The target was the UPF0235 protein Dester_0017 from Desulfurobacterium.

Target sequence: MLQVKKKGEAIEIEVKVQPKASRNKIEKVEEGRLKIKVTVPPEGGKANQKIIELLSKALKVPKRDIDIVKGETSRIKVVRIEGVTLANLQEKLGVKVVKIS

Starting minibinder sequence: SIRETIEESIKWLREIARTRKKLAKEFKKIYKKAKKIFDKIMKKLDEIEESEGDEYDKLMKEFEKLDDKFDDLVDENFDVEERANQ

Computed backbone of the complex, before any changes:
Amino acid sequence: MLQVKKKGEAIEIEVKVQPKASRNKIEKVEEGRLKIKVTVPPEGGKANQKIIELLSKALKVPKRDIDIVKGETSRIKVVRIEGVTLANLQEKLGVKVVKIS
Amino acid sequence: SIRETIEESIKWLREIARTRKKLAKEFKKIYKKAKKIFDKIMKKLDEIEESEGDEYDKLMKEFEKLDDKFDDLVDENFDVEERANQ
Repeated sequence: MLQVKKKGEAIEIEVKVQPKASRNKIEKVEEGRLKIKVTVPPEGGKANQKIIELLSKALKVPKRDIDIVKGETSRIKVVRIEGVTLANLQEKLGVKVVKIS
Repeated sequence: SIRETIEESIKWLREIARTRKKLAKEFKKIYKKAKKIFDKIMKKLDEIEESEGDEYDKLMKEFEKLDDKFDDLVDENFDVEERANQ
């Protein structure tokens, strides 16, 4: 299940990134984290930009409301998202979620 | 295109296998496995370009299995890289 933290009106999730993948794709949950494949290389902030883009499209949330708040240079990242409910997150990503804080 | 993306990835894996000293055998082993799958992918993509209908659908399913295996090797390469950087 995707582990979700509530932070006021926002939520935080952990993302595990696979750079240099064959496709850009939001995969499934692994070890409480959302796995996201991106085709871009790991450095230079391109993976982060693509992650925000993919989440924005999937959740129908503006890019400005999605921030990487931890792990900017790590394959494991903490992403803060405004304007989404736990129900919308579960429905739009096709995953089961659990609030852990 | 997906062909170009996979071509860039195998070149990237090759460069790592050529240049990384720490855990060099592991990087070379990943590259050798990935190259075998890469060659199968390129042949499959050529066959897909000449296909249609049920044959196209069958070839696409086969391609997707090879592509998943290739991506798994790219993912493994990052795991080895993290160990090498520790």

All structures and changes in binding described here were predicted by a computational model, and none was observed experimentally.

## Mutant 1: Thr5 to Asn

Thr5, in the binder's first helix, rested against the target's loop residues Ser22 and Thr39. With Asn in its place, the design ranked higher and became the running best. Asn5 kept both contacts and added a hydrogen bond to the Ser22 backbone, probably because its amide reached farther than the threonine hydroxyl.

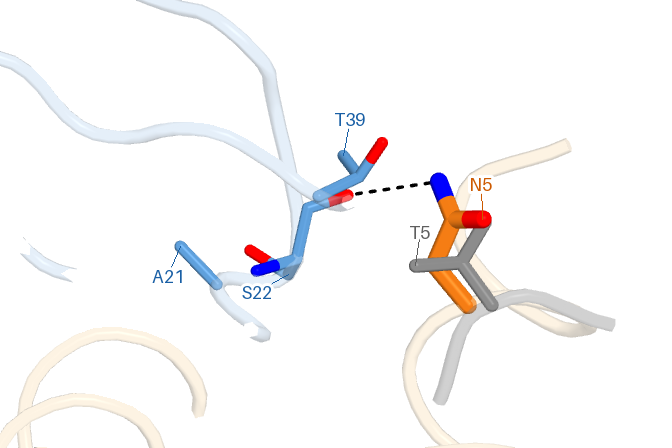
Binder Thr5 (gray) to Asn (orange), with target Ala21, Ser22 and Thr39 (blue). In every panel, a dashed line is a polar contact in that particular model; the discussion ignores those that don't recur across predictions.

## Mutant 2: Phe78 to Met

In the binder's third helix, Phe78 lay against target Pro19, Lys20, Pro42 and Arg75. The Met mutant ranked far lower. It no longer reached Pro42, and binder Ile2 and Val74 lost touch with target Ser22 and Lys20, respectively. Binder Asp68 gained salt bridges to target Arg23 and Lys37 but approached the like-charged Glu27. A flexible chain apparently filled this proline-lined site less well than a broad ring.

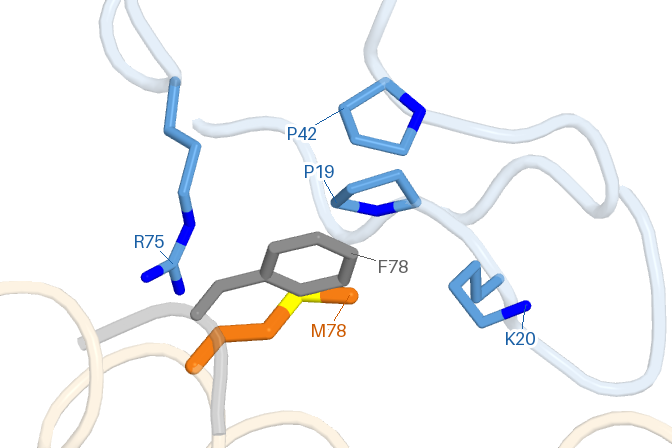
Binder Phe78 to Met, with target Pro19, Lys20, Pro42 and Arg75.

## Mutant 3: Asp75 to Asn

Asp75, also in the third helix, touched target Gln18 and formed salt bridges with Lys35 and Arg75. Removing its charge gave a lower-ranking design. Asn75 stayed against Gln18 and hydrogen-bonded to Arg75, but the salt bridges disappeared, as did contacts from binder Ile2 and Asp71 to target Ser22. This basic patch seemed to favor a negative partner.

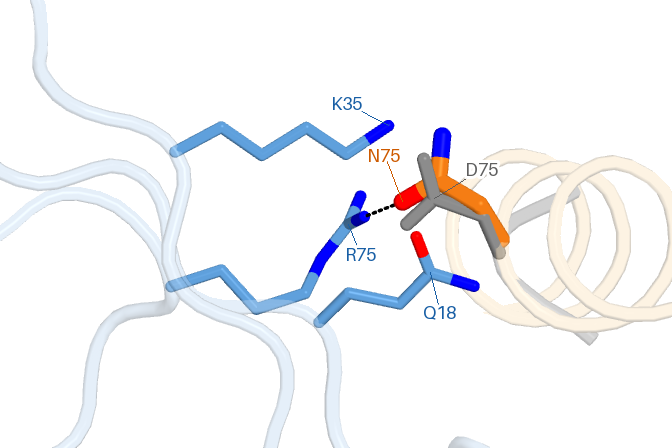
Binder Asp75 to Asn, with target Gln18, Lys35 and Arg75.

## Mutant 4: Trp12 to Glu

Trp12 in the first helix leaned on the target's Lys20. The substitution to Glu ranked far lower, and the model could not place the binder with confidence. Although Glu can pair with lysine, the site may have needed the indole's large surface against the nonpolar part of that side chain.

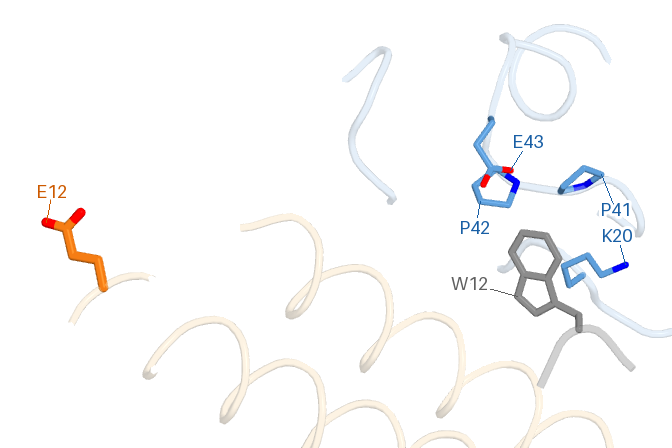
Binder Trp12 to Glu, laid onto the earlier design's pose, with target Lys20, Pro41, Pro42 and Glu43.

## Mutant 5: Asp72 to Ile

From the third helix, Asp72 only grazed target Gln18. The design carrying Ile ranked below the running best. Ile72 found no consistent partner, and binder Ile2 and Asp71 lost contacts with target Ser22. The local contacts offered little explanation, though removing an acid near a basic surface may have contributed.

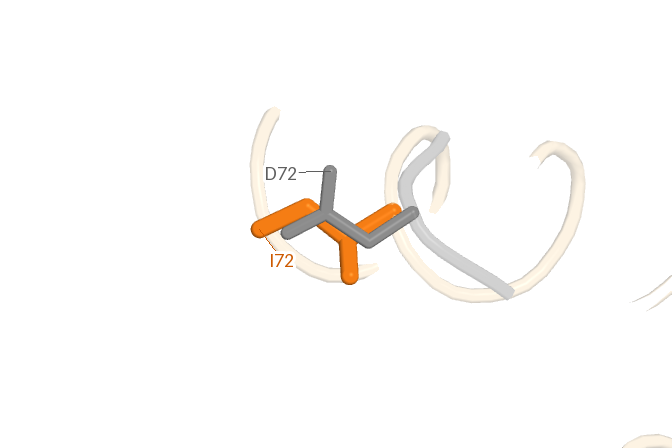
Binder Asp72 to Ile, with no target residue close enough to draw.

## Mutant 6: Asp71 to Thr

Asp71, in the third helix, hydrogen-bonded through its backbone to target Gln18 and also bonded to the side chain and backbone of Ser22. It touched Ala21 and formed a salt bridge with Lys37. Thr left the ranking essentially unchanged and was not kept.

Thr71 merely rested against Gln18 and Lys37, while binder Ile2 and Val74 lost their target contacts. However, binder Asp67 and Asp68 now paired with Lys37, and Asp72 hydrogen-bonded to Gln18. These neighbors may have offset the losses.

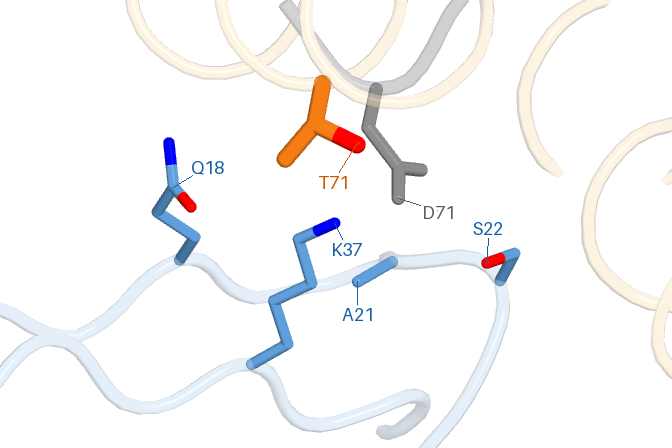
Binder Asp71 to Thr, with target Gln18, Ala21, Ser22 and Lys37.

## Mutant 7: Asp67 to His

A turn earlier in the same helix, Asp67 hydrogen-bonded to target Ser22. His at this position ranked far lower and yielded no reliable model of the complex. A bulkier, mostly neutral ring may have been a poor match for Ser22 and the adjacent, positively charged Arg23.

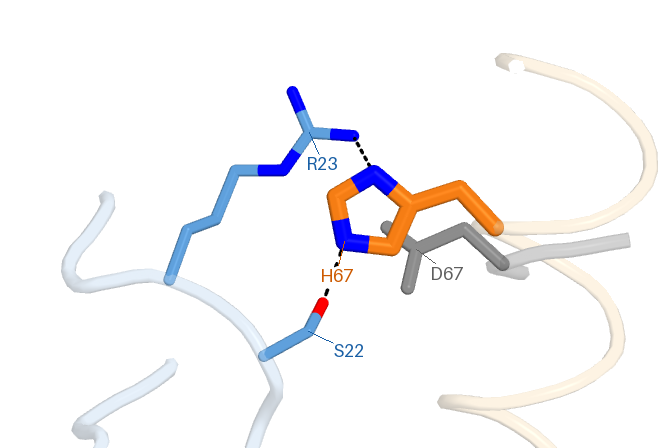
Binder Asp67 to His, with target Ser22 and Arg23.

## Mutant 8: Asn5 to Ala

The binder's Asn5 touched target Ser22 and Thr39 and bonded to the Ser22 backbone. Shortening it to Ala lowered the ranking. The methyl group still met Ser22, but the hydrogen bond and the Thr39 contact were gone, suggesting that both reach and polarity mattered.

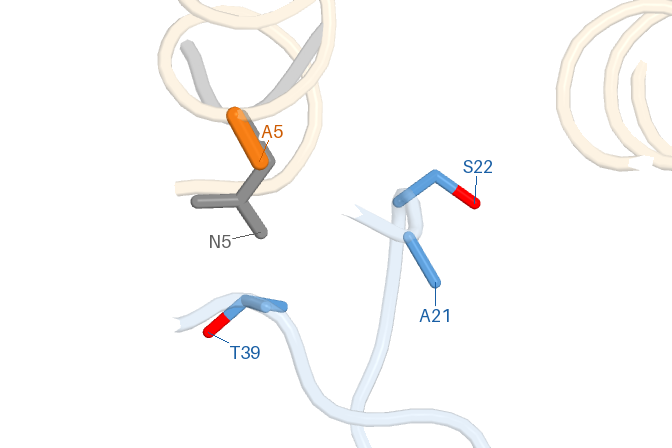
Binder Asn5 to Ala, with target Ala21, Ser22 and Thr39.

## Mutant 9: Val74 to Gln

Val74 in the third helix sat against target Lys20. The Gln mutant ranked lower. It preserved that contact and even added a hydrogen bond to the Lys20 backbone, although binder Ile2 left target Ser22. The new bond may not have repaid the cost of confining a flexible, polar side chain.

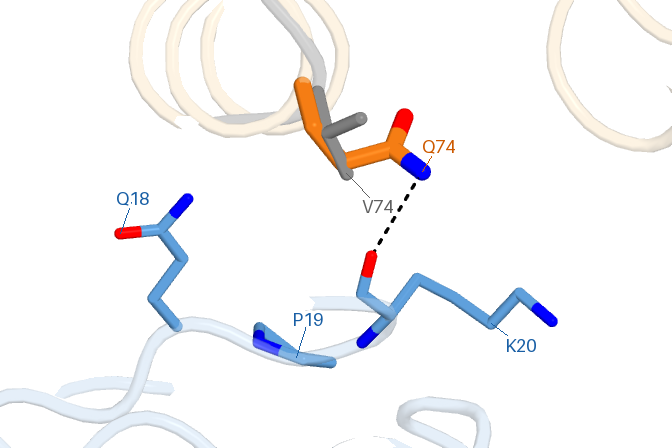
Binder Val74 to Gln, with target Gln18, Pro19 and Lys20.

## Mutant 10: Glu82 to Arg

Near the end of the third helix, Glu82 formed a salt bridge with target Arg75. Reversing its charge sent the design far down the ranking. Arg82 now lay close to Arg75, so attraction had probably turned into repulsion. Elsewhere, binder Asp68 paired with target Lys37, and binder Ile2 lost its Ser22 contact.

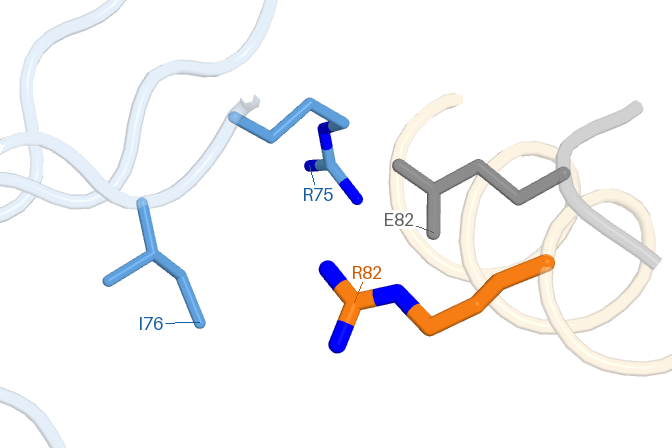
Binder Glu82 to Arg, with target Arg75 and Ile76.

## Mutant 11: Ser9 to Trp

Ser9, in the first helix, hydrogen-bonded to the backbone of target Lys20. With Trp there, the design ranked lower. Trp9 lay against Lys20 and bonded to the backbones of both Lys20 and Ala21. Binder Asp68 also gained a salt bridge to target Lys37, while Ile2 slipped off Ser22. The large ring may have disturbed how the helix sat on the loop.

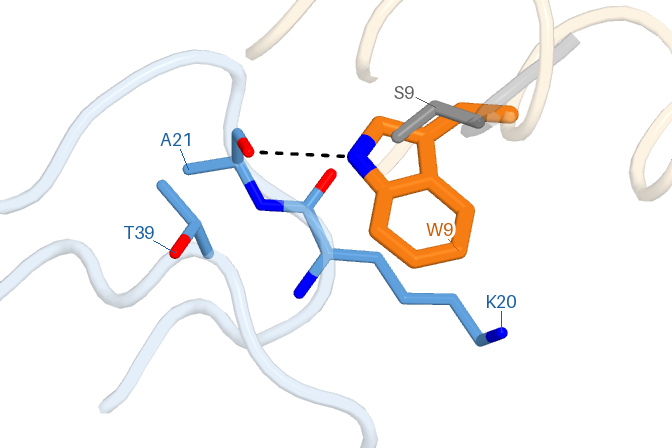
Binder Ser9 to Trp, with target Lys20, Ala21 and Thr39.

## Mutant 12: Asp71 to Asn

The binder's Asp71 still hydrogen-bonded to target Gln18 and Ser22, touched Ala21 and paired with Lys37. Its amide counterpart ranked higher and became the running best. Asn71 retained the hydrogen bonds while giving up the Ala21 and Lys37 contacts. Together with the Thr mutant, this suggested that the charge was dispensable. A neutral amide may have kept the bonding geometry while being easier to remove from water.

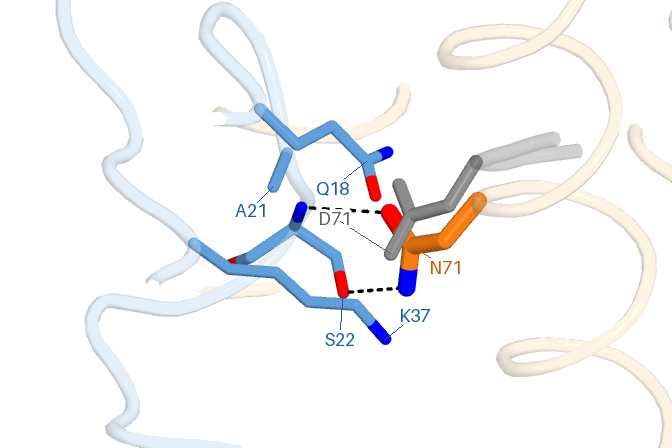
Binder Asp71 to Asn, with target Gln18, Ala21, Ser22 and Lys37.

## Mutant 13: Phe27 to Ile

Phe27 belonged to the binder's second helix and made no persistent contact with the target. The Ile mutant ranked far lower, with its placement on the target left uncertain. Interface contacts did not explain this, but the ring may have supported the packing of the binder's own helices.

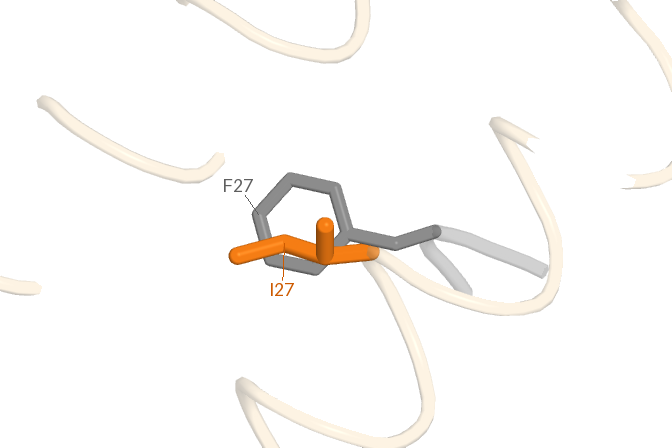
Binder Phe27 to Ile, with no target residue within drawing range.

## Mutant 14: Asn5 to Asp

Binder Asn5 bonded to the target's Ser22 backbone and lay against Ser22 and Thr39. Despite the similar shape, Asp ranked far lower. Only the Thr39 contact survived. Unlike an amide, a carboxylate cannot donate a hydrogen bond, and an unpaired charge beside the loop could explain why Asp fared worse than Ala had.

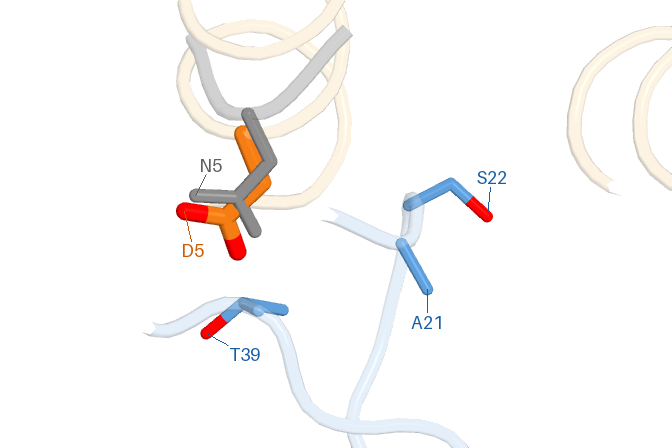
Binder Asn5 to Asp, with target Ala21, Ser22 and Thr39.

## Mutant 15: Ser9 to Ala

This substitution removed the hydroxyl of binder Ser9, which had bonded to the target's Lys20 backbone. The ranking hardly moved, and Ser was retained. Ala9 only brushed Lys20. Given the Trp result, small size appeared to matter more here than the hydrogen bond.

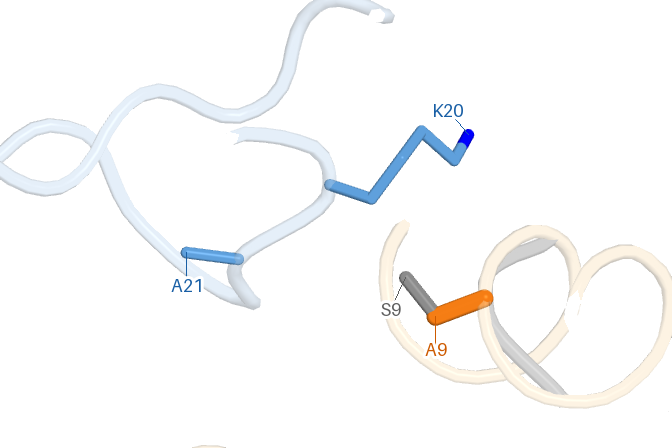
Binder Ser9 to Ala, with target Lys20 and Ala21.

## Mutant 16: Glu82 to Asp

The binder's Glu82, paired with target Arg75, was shortened by one methylene group. The resulting design ranked higher and took over as the running best. Asp82 made the same salt bridge, so the contacts alone did not account for the gain. A shorter acid may have sacrificed less flexibility in forming it.

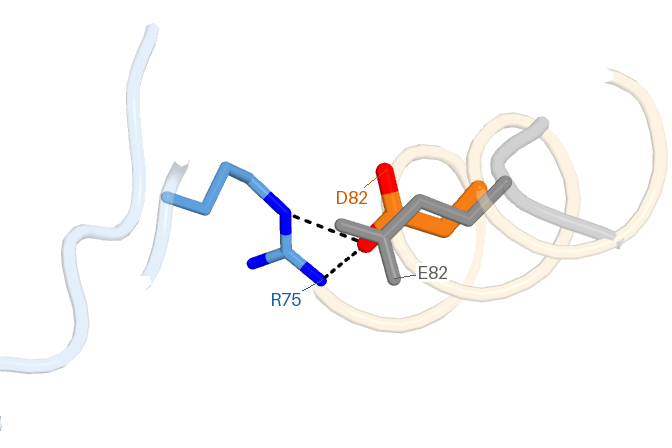
Binder Glu82 to Asp, with target Arg75.

## Mutant 17: Ser9 to Ala

Ser9, still bonded to the target's Lys20 backbone, was replaced with Ala in the design now carrying Asp82. The mutant ranked about level with the running best and was not adopted. Ala9 again made only a marginal contact with Lys20, supporting the view that the hydroxyl was optional.

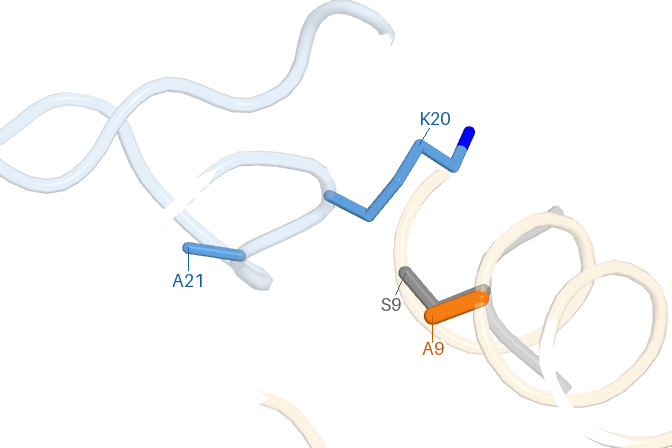
Binder Ser9 to Ala, alongside target Lys20 and Ala21.

## Mutant 18: Phe27 to Ile

Phe27 in the second helix, which had no lasting target contact, was likewise changed in the Asp82 design. Ile once more ranked far lower, and no dependable binding arrangement emerged. The repeat was consistent with a structural role for Phe27, without establishing one.

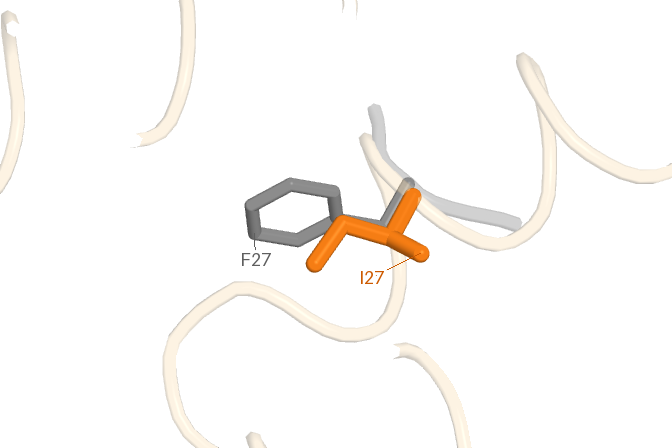
Binder Phe27 to Ile, with no target residue near enough to show.

## Final design

The best design combined Thr5 to Asn, Asp71 to Asn and Glu82 to Asp. It ranked far higher than the start, and its interface was predicted with confidence.

Final sequence: SIRENIEESIKWLREIARTRKKLAKEFKKIYKKAKKIFDKIMKKLDEIEESEGDEYDKLMKEFEKLDDKFNDLVDENFDVEDRANQ

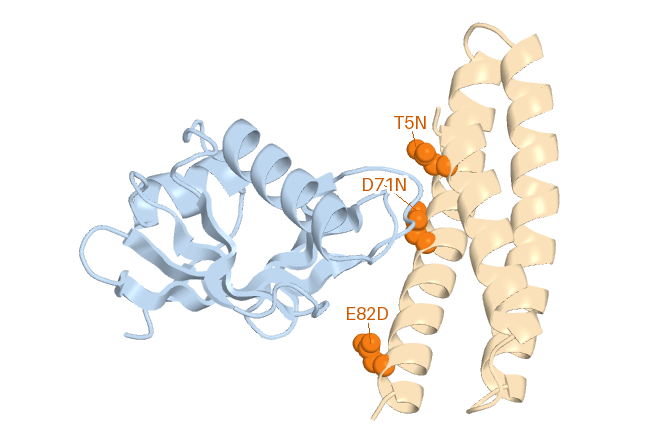
The final complex, with the target in pale blue, the binder in pale orange and the side chains that differ from the start as orange spheres.

The predictions favored a binder whose first and third helices held the target's loop from Pro19 to Arg23. Around target Ser22, they preferred neutral amides at binder positions 5 and 71, together with Asp67. Around target Lys20 and the neighboring prolines, they favored aromatic rings at positions 12 and 78, the compact, nonpolar Val74 and a small residue at position 9.

The target's basic patch was best matched by acids. Binder Asp75 paired with Lys35 and Arg75, and Asp82 with Arg75. Binder Asp79 also paired with target Lys16 and Arg75, and Glu64 with Arg23, although neither position was varied.

The predictions disfavored an acid at position 5 or 12, bulk at position 9, and loss of the negative charge at position 67, 72, 75 or 82. They also argued against replacing the interface rings or Phe27, despite its lack of target contacts. Extra hydrogen bonds, as at positions 9 and 74, did not by themselves improve predicted binding.